# Substitutions in a minibinder against a bacterial ABC transporter ATP-binding protein

Target, the ATP-binding protein: MSKVIFSNITKRFPGVAGATAVDKLNLTIEEGTLVTLLGPSGCGKTTTLRMLAGFETPSDGTITIGGRDVTNVPVNARNVGMVFQSYALFPHMTVRENVEYGVRLLNLPKAEMKDRVNTILETMALAHYADRSPSRLSGGQQQRVALARAVVTQPKVLLFDEPLSNLDAQLRERMRDELRAIQLRLGITSLYVTHDQSEAMAISDRVVVMRNGAIEQDDSPLNVYSRPGTGFVAEFMGKANILEGKVEAVDDTTVRVRIASTVAFTLARNDRAFKIGQDVRCVVRPEHIRVDVAGTMEAKVRRVVFQGAYVEYLTDLEGQECVFLDTDYYKSGVAEVGQTVKLAIDSRPVWILPENEANALGKAA

Starting binder, 77 residues: MKIYYGLNKEKIDEYFEENTKELKEMAKQGNNEELLEEYLKAFEEIKKISKSYEELFVLLLQLYYYYKSKFEEAKEQ

Computed backbone of the complex, before any changes:
């Protein structure tokens, strides 16, 4: 049983104007799932991981692992596995000996210890390399040795502290996929800390976006991207046009919103309340805008960036910035700065930010 | 063994002082200075290769238990 619960966790660091690194955090990691903490530098994600590992003691609140209160349990007694940026393998030891380090603290009979080591080496596809020095391994093989060392004790929880941050982009993607595959095969409850949105989207059962020591949104990767709860989440998860509009019409199931003189959308209301004349903010992702000679949206090009697979344009739409990606530039050509382009927007994925709804209902102060 | 929360890399020797003292006593009792020398060399190597305090602490803690187990095995003989 490996469910993790943070209950009203607060961490304050004394001596610096009462700085609060984590503020009343409530977070659950379901058994066998991978949850990613994502956010900008200083958001509280690393402090949260350190409190789960036992390197930081919460100022308030409790942490449970599998129903056991571990809030004040030392690092060496928490039964958690750790995987860090550096794989820090012991170069004077073989692969087998590096993995064996992890299990010796359990004080097991020698036969049982040997069996655990051999089993995890087979699971990680390292058995053929067991007697080799780590220095003779590929980066991917070294990653698997570090992971094997972390999991050989059969930890209740596996913690990843930005494990891929020092790798180039191509190697990062491959090793990310390998880490997720292993986590899934072991079925081990995991907390993954990263600042990389693509990692979080690719590997997580849930993504927790943090800001200023608090949770901004805790949701599936799909929902964090397609239904962001705030403008911060919308922009943090990827490029987004947050376009100001006004509600023109409301019926039982839809709401019509106008963002420009010639651009309006009819969107699903999703049981939310809107009023005619209400100010809203619409999330429109750049990939849902295209060049279209029959399009009603006219925007003036302000910047052009060639990216190979597409051309990225920054445009001005009646005083609002709007970014779009043209993947069909062989047909449409590359527009110049100052040129007006005709665009069409796929309105189906357009999302009205909830905070705009709350502002309209609560009236501005 | 003492565990100090909120530690930094520059004070790592201080945090493991009691652990190292224990292993020195076990080496003396078992007349196994070679094993102690192995531990001390590995301790310094880990300090050089680790990039973060948390990684360094975890690895040194595992190193301590590894060599403590080795000293206990040698004592049984």
């Amino acid at each position: 049983m490996s469910k993790v619960i943070f209950s009203n966790i607060t961490k304050r660091f004394p001596g610096v104007a009462g700085a609060t690194a984590v503020d009343k955090l409530n977070l659950t990691i379901e058994e066998g799932t991978l949850v990613t903490l994502l956010g900008p530098s200083g958001c509280g994600k690393t402090t949260t991981l350190r409190m789960l590992a036992g390197f930081e003691t919460p100022s308030d609140g409790t942490i449970t692992i599998g129903g056991r209160d571990v809030t004040n349990v030392p690092v060496n007694a928490r039964n958690v596995g750790m995987v860090f940026q550096s794989y820090a393998l012991f170069p004077h030891m073989t692969v087998r000996e590096n993995v064996e380090y992890g299990v010796r603290l359990l004080n097991l009979p020698k036969a049982e210890m040997k069996d655990r080591v051999n089993t995890i080496l087979e699971t990680m596809a390292l058995a053929h390399y067991a007697d080799r020095s780590p220095s003779r391994l590929s980066g991917g093989q070294q990653q698997r040795v570090a992971l094997a060392r972390a999991v050989v004790t059969q930890p209740k929880v596996l913690l990843f502290d930005e494990p891929l941050s020092n790798l180039d982009a191509q190697l990062r993607e491959r090793m990310r996929d390998e880490l997720r595959a292993i986590q899934l095969r072991l079925g081990i409850t995991s907390l993954y800390v990263t600042h990389d949105q693509s990692e979080a989207m690719a590997i997580s059962d849930r993504v927790v976006v943090m800001r200023n020591g608090a949770i901004e949104q805790d949701d599936s990767p799909l929902n964090v991207y397609s239904r962001p709860g705030t403008g911060f989440v919308a922009e943090f998860m990827g490029k987004a046009n947050i376009l100001e509009g006004k509600v023109e019409a409301v019926d039982d199931t839809t709401v019509r919103v106008r963002i420009a003189s010639t651009v309006a959308f009819t969107l699903a209301r999703n049981d939310r309340a809107f009023k005619i004349g209400q100010d809203v903010r619409c999330v429109v992702r750049p990939e849902h805008i295209r060049v279209d000679v029959a399009g009603t949206m006219e925007a003036k090009v302000r910047r052009v960036v060639f990216q190979g697979a597409y051309v990225e344009y920054l445009t001005d739409l009646e005083g609002q910035e709007c970014v779009f990606l043209d993947t069909d530039y062989y047909k449409s050509g590359v527009a110049e700065v100052g040129q007006t382009v005709k665009l069409a927007i796929d309105s189906r994925p357009v999302w009205i930010l909830p905070e705009n709804e709350a502002n309209a209902l609560g009236k501005a102060a | 063994m003492k565990i100090y929360y909120g530690l930094n890399k520059e004070k790592i020797d201080e945090y493991f002082e009691e652990n190292t003292k224990e292993l020195k006593e076990m080496a003396k009792q078992g007349n196994n200075e070679e094993l102690l020398e192995e531990y001390l060399k590995a301790f310094e190597e880990i300090k050089k290769i680790s990039k973060s305090y948390e990684e360094l602490f975890v690895l040194l803690l595992q190193l301590y238990y590894y060599y403590k187990s080795k000293f206990e095995e040698a004592k049984e003989q």

The target site combines aromatic residues (Phe55, Phe84, Phe90, Tyr101) with polar Ser86 and positively charged Arg50 and Arg104. The binder lays its third helix across this surface, with further contacts from helix 2 and its loops.

All structures and binding outcomes here are computed predictions, not measurements. Each round makes substitutions in the best design so far and is compared with that binder.

## Round 1

Do leucine in place of Ser50 and tyrosine in place of Glu73 raise affinity?

Prediction: No, affinity falls, and neither is kept.

Originally, loop residue Ser50 grazes target Ala88, while Glu73 in helix 3 forms a salt bridge with target Arg104 and touches target Lys110. Losing that charge pair may matter, but the variant cannot be placed reliably, so its contacts are unknown.

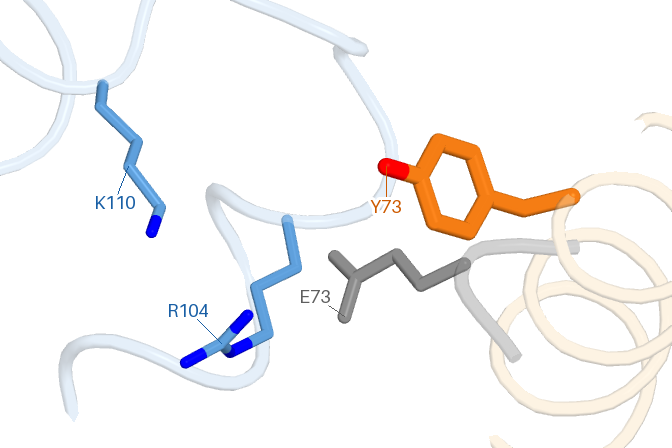
Tyrosine (orange) in place of Glu73 (gray), with target Arg104 and Lys110 (blue). The close-ups each come from a single predicted structure, whose polar contacts are dashed; the text counts only contacts that most of the models share.

## Round 2

Does methionine in place of Ile49 leave binding unchanged?

Prediction: Yes, roughly, so the starting design stays.

This helix 2 position trades contact with target Ala88 for target Pro91, and binder Tyr67 gains a hydrogen bond to target His92. One nonpolar contact apparently stands in for another.

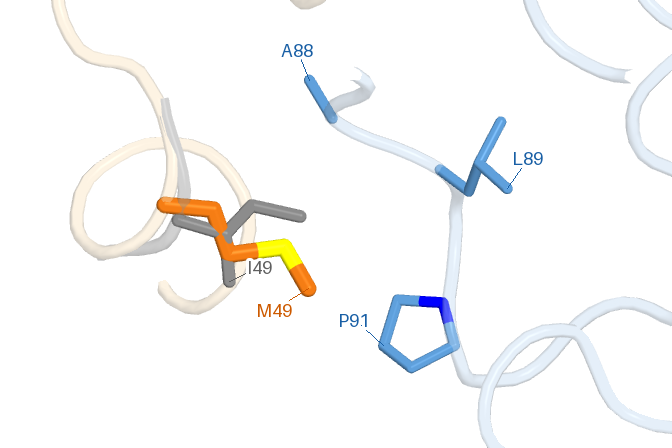
Methionine in place of Ile49, with target Ala88, Leu89 and Pro91.

## Round 3

Can I order leucine in place of Ile49 and glycine in place of Leu63 without losing binding?

Prediction: Yes, binding should improve greatly. Both are carried forward.

Leu49 keeps the contact with target Ala88, adds target Phe90 and makes a backbone hydrogen bond to target Ser86. In helix 3, Leu63 rested against target Tyr101, whereas Gly63 hydrogen-bonds to it through the backbone. Binder Gln62 also reaches target Gly102. Removing bulk may let the helix sit closer, though neither substitution can be credited alone.

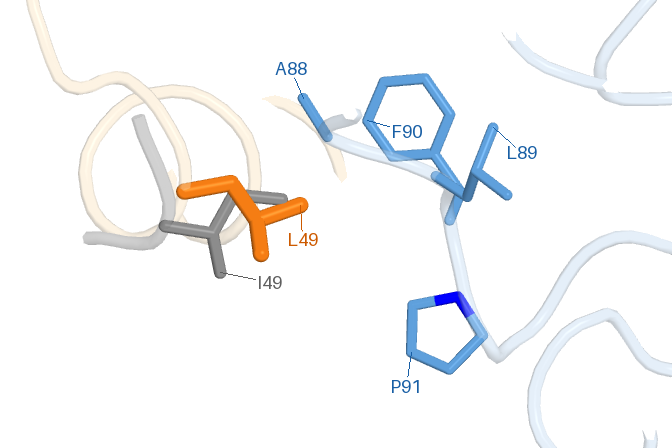
Leucine in place of Ile49, with target Ala88, Leu89, Phe90 and Pro91.

## Round 4

How do aspartate in place of Ala42 and leucine in place of Gly63 alter the interaction?

Prediction: It is greatly diminished, and both are dropped.

In helix 2, Ala42 only brushed target Phe90, while Asp42 hydrogen-bonds to target His92. Leu63 presses against target Tyr101 and retains the backbone bond, but the binder's N-terminal loop loses contacts with target Val75 and Asn76. Restored bulk or a charge near an aromatic patch could be responsible.

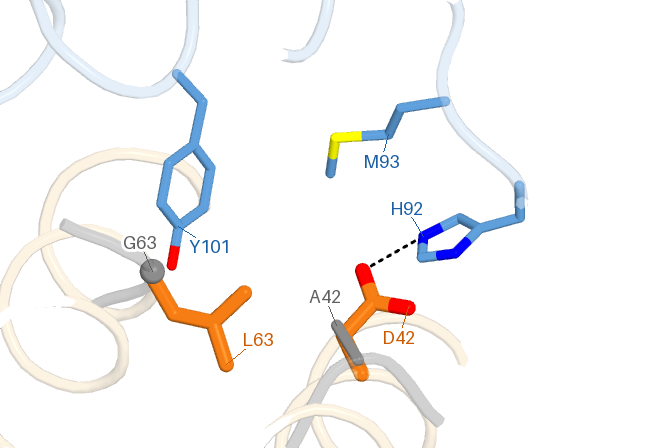
Aspartate in place of Ala42 and leucine in place of Gly63, with target His92, Met93 and Tyr101.

## Round 5

Are aspartate in place of Ser69 and arginine in place of Glu73 a gain-of-affinity pair?

Prediction: No, they reduce affinity and are set aside.

In helix 3, Asp69 replaces serine's hydrogen bond to target Arg104 with a salt bridge. Arg73, however, gives up glutamate's bridge and puts positive charge beside target Arg104 and Lys110. Repulsion plausibly contributes.

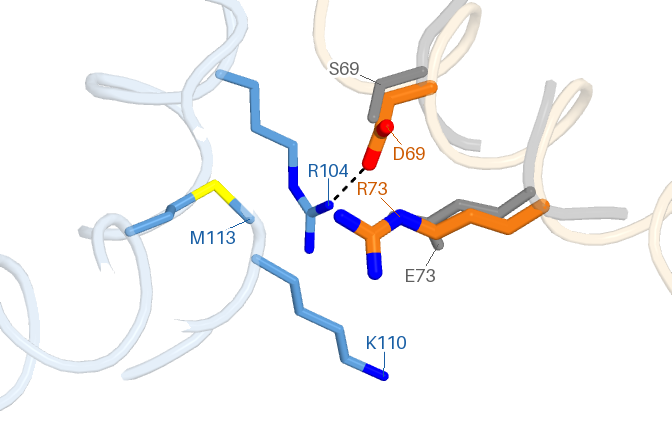
Aspartate in place of Ser69 and arginine in place of Glu73, with target Arg104, Lys110 and Met113.

## Round 6

Does valine in place of Glu55 leave binding unchanged?

Prediction: No, binding goes down, so Glu55 stays.

Both side chains reach target Phe84 from helix 3, but valine's cannot hydrogen-bond to target Ser86. That suggests the polar contact matters here.

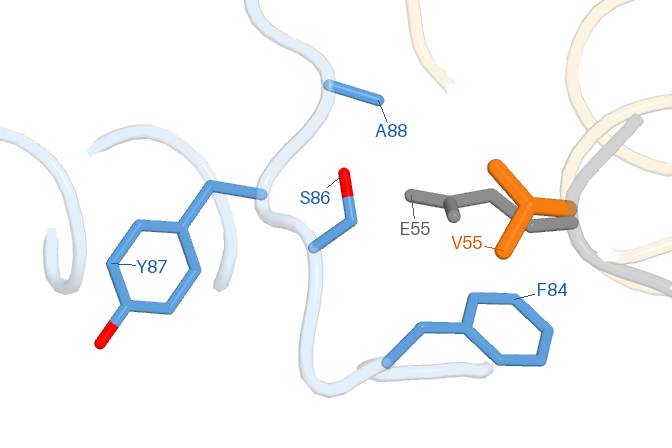
Valine in place of Glu55, with target Phe84, Ser86, Tyr87 and Ala88.

## Round 7

Can I order phenylalanine in place of Lys2 and aspartate in place of Ser69 without losing binding?

Prediction: No, binding likely drops. Neither is kept.

Phe2 loses lysine's backbone hydrogen bond to target Asn76 and only skims target Pro74, while its loop neighbours lose contacts with both. Asp69 again pairs with target Arg104. A looser loop may explain the drop, but Asp69 also featured in round 5 and could share the blame.

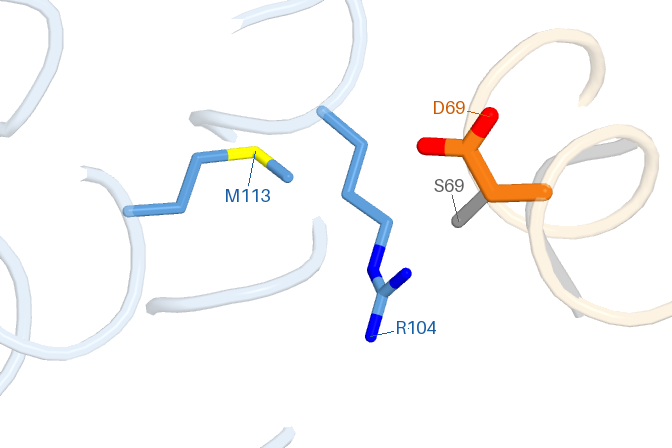
Aspartate in place of Ser69, with target Arg104 and Met113.

## Round 8

How do tyrosine in place of Glu45 and lysine in place of Tyr67 alter the interaction?

Prediction: It is sharply weakened, and the pair is discarded.

Glu45 in helix 2 had hydrogen-bonded to target His92, and Tyr67 in helix 3 lightly touched target Met93. No dependable bound arrangement emerges for the variant, leaving the cause unresolved.

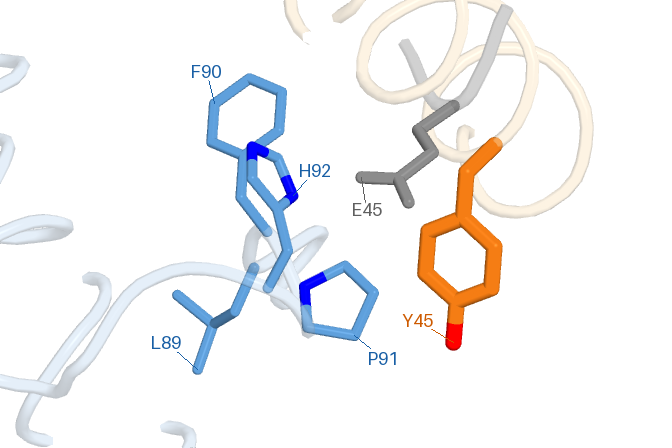
Tyrosine in place of Glu45, with target Leu89, Phe90, Pro91 and His92.

## Round 9

Is serine in place of Met1 a gain-of-affinity substitution?

Prediction: No, affinity is about the same, and Met1 stays.

Methionine only grazed target Asn76, and serine finds no lasting partner. Nearby loop contacts rearrange with little apparent net effect.

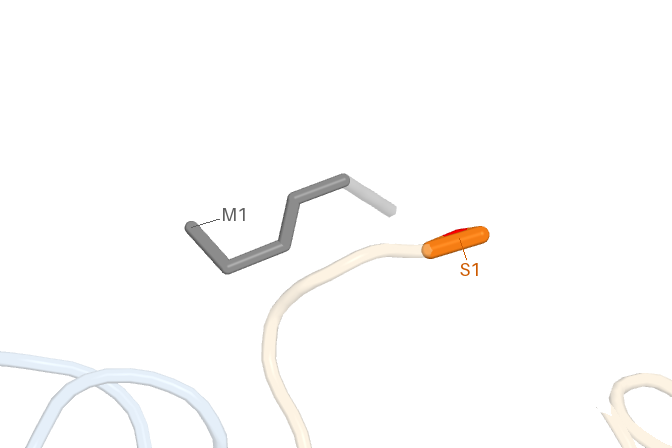
Serine in place of Met1, with the old binder overlaid on the new pose and no target residue near enough to draw.

## Round 10

Does aspartate in place of Tyr5 leave binding unchanged?

Prediction: No, binding goes up. Asp5 joins the best design so far.

Tyr5 lay against target Pro74. Asp5 instead forms a salt bridge with target Lys11 and a hydrogen bond to the backbone of target Thr57. The loop shifts, with the backbone of binder Tyr4 also bonding to that threonine. These polar links appear to outweigh some lost loop contacts and the nearby negative charge of target Glu56.

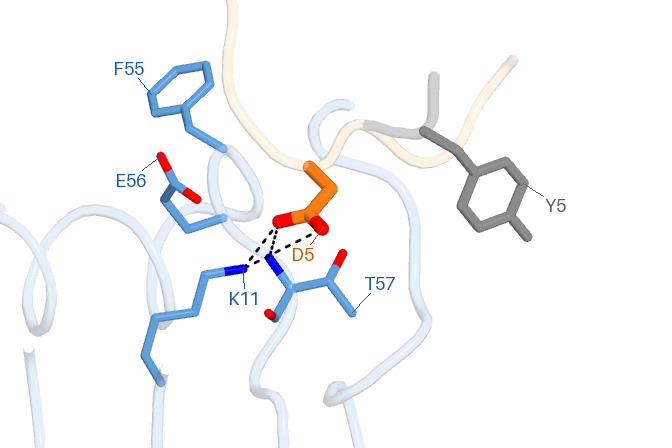
Aspartate in place of Tyr5, the old binder overlaid on the new pose, with target Lys11, Phe55, Glu56 and Thr57.

## Round 11

Can I order glutamine in place of Asp5 and tyrosine in place of Leu49 without losing binding?

Prediction: No, binding likely falls. Both are dropped.

Gln5 hydrogen-bonds to target Gly54, Glu56 and Thr57 but lacks the salt bridge to target Lys11. Tyr49 loses target Phe90 and only brushes target Ser86 and Ala88, perhaps because its ring fits poorly. Either change could account for the loss.

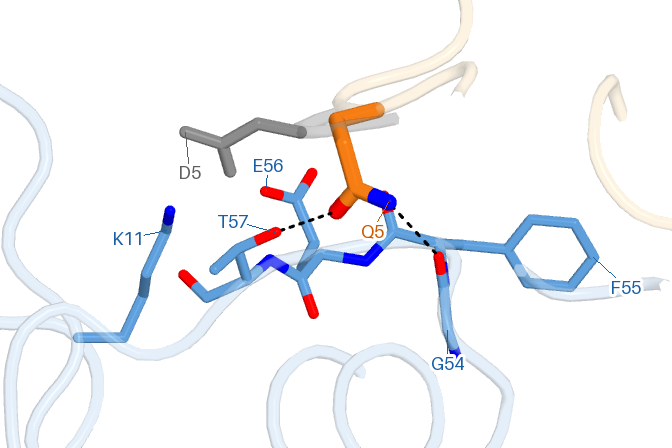
Glutamine in place of Asp5, with target Lys11, Gly54, Phe55, Glu56 and Thr57.

## Round 12

How do leucine in place of Asp5 and tryptophan in place of Tyr66 alter the interaction?

Prediction: It is greatly diminished, so neither is kept.

Leu5 forfeits the polar links to target Lys11 and Thr57. In helix 3, Trp66 keeps tyrosine's contacts with target Met93, Glu100, Tyr101 and Arg104 and adds target Glu97. The lost loop anchor is the more visible explanation, although the larger ring may also carry a cost.

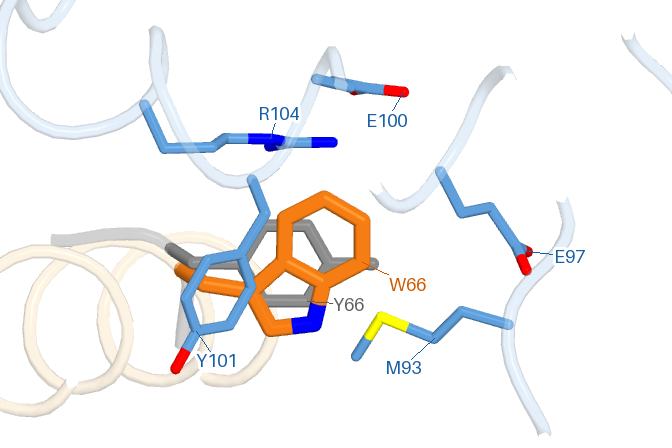
Tryptophan in place of Tyr66, with target Met93, Glu97, Glu100, Tyr101 and Arg104.

## Round 13

Does phenylalanine in place of Asp5 raise affinity?

Prediction: No, it reduces affinity, and Asp5 stays.

Phe5 exchanges the bonds to target Lys11 and Thr57 for a glancing contact with target Phe55. Made alone, this substitution supports the inference that aspartate's polar links serve better here than an aromatic ring.

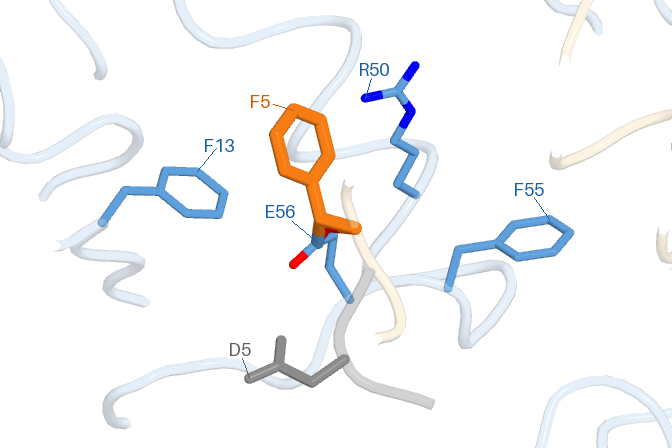
Phenylalanine in place of Asp5, the old binder overlaid on the new pose, with target Phe13, Arg50, Phe55 and Glu56.

## Round 14

Do valine in place of Ile3 and glutamine in place of Glu55 leave binding unchanged?

Prediction: Yes, essentially. Neither is adopted.

Val3 preserves the loop's contacts with target Asn72 and Pro74. Gln55 still meets target Phe84 and hydrogen-bonds to target Ser86, now at its backbone. Together with round 6, this suggests that hydrogen bonding matters more than charge at position 55.

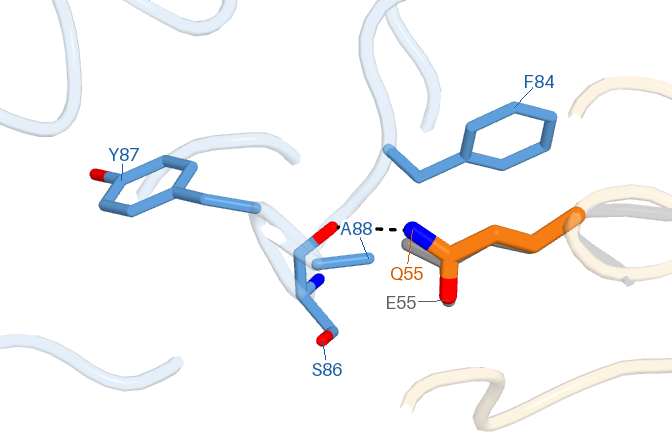
Glutamine in place of Glu55, with target Phe84, Ser86, Tyr87 and Ala88.

## Round 15

Can I order isoleucine in place of both Tyr4 and Leu61 without losing binding?

Prediction: Yes, binding should hold steady. The best design so far stands.

Ile4 keeps the backbone bond to target Thr57 and adds contact with target Phe55. In helix 3, Ile61 retains target Asn76 and adds target Val75. Binder Leu49 loses target Phe90, possibly offsetting these gains.

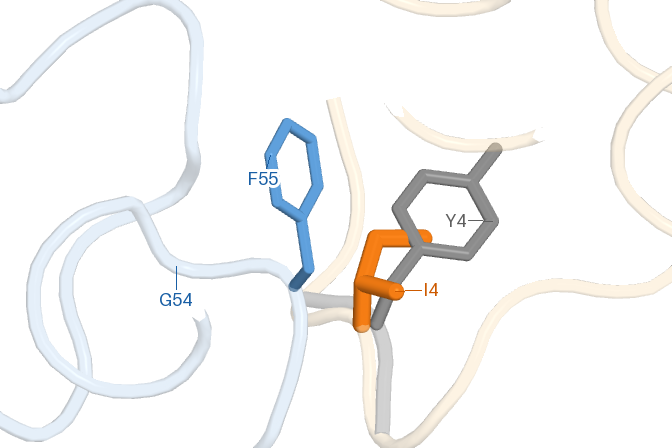
Isoleucine in place of Tyr4, with target Gly54 and Phe55.

## Round 16

How do methionine in place of Leu49 and histidine in place of Tyr65 alter the interaction?

Prediction: It is essentially unaltered, and neither is carried forward.

Met49 reproduces leucine's contacts with target Ser86, Ala88 and Phe90. In helix 3, His65 leans on target Leu105 as tyrosine did. The preserved contacts probably explain the tie.

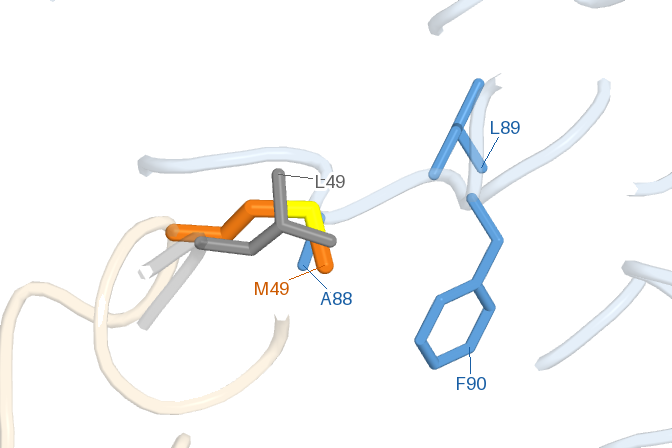
Methionine in place of Leu49, with target Ala88, Leu89 and Phe90.

## The final design and what the target wants

The best design overall comes from round 10 and is predicted to bind far better than the start. It carries aspartate in place of Tyr5, leucine in place of Ile49 and glycine in place of Leu63.

Final binder: MKIYDGLNKEKIDEYFEENTKELKEMAKQGNNEELLEEYLKAFEEIKKLSKSYEELFVLLLQGYYYYKSKFEEAKEQ

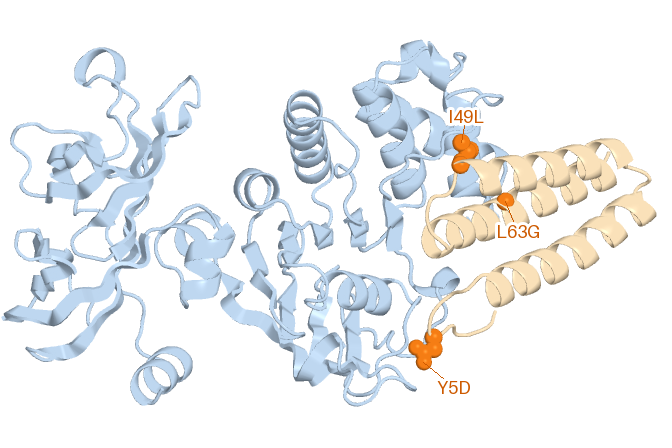
The final complex, with the target pale blue, the binder pale orange and side chains that differ from the start as orange spheres.

The predictions favor aspartate at binder position 5, facing target Lys11 and Thr57, and a hydrogen-bonding glutamate or glutamine at 55, facing target Ser86. They also favor leucine at 49, against target Ala88 and Phe90, together with glycine at 63 beside target Tyr101. Methionine appears acceptable at 49, and positions 1, 3, 4, 61 and 65 tolerate the substitutions tried.

Helix 3 carries much of the modelled interface. Binder Glu54 and Glu73 pair with target Arg50 and Arg104 respectively, while binder Phe57, Val58 and Tyr66 cover target Phe55, Phe84 and Tyr101, though none of these contributions is tested alone.

The predictions argue against aromatic residues at binder position 5 and valine at 55. On the weaker evidence of paired substitutions, they also discourage tyrosine at 49, renewed bulk at 63 and positive charge at 73.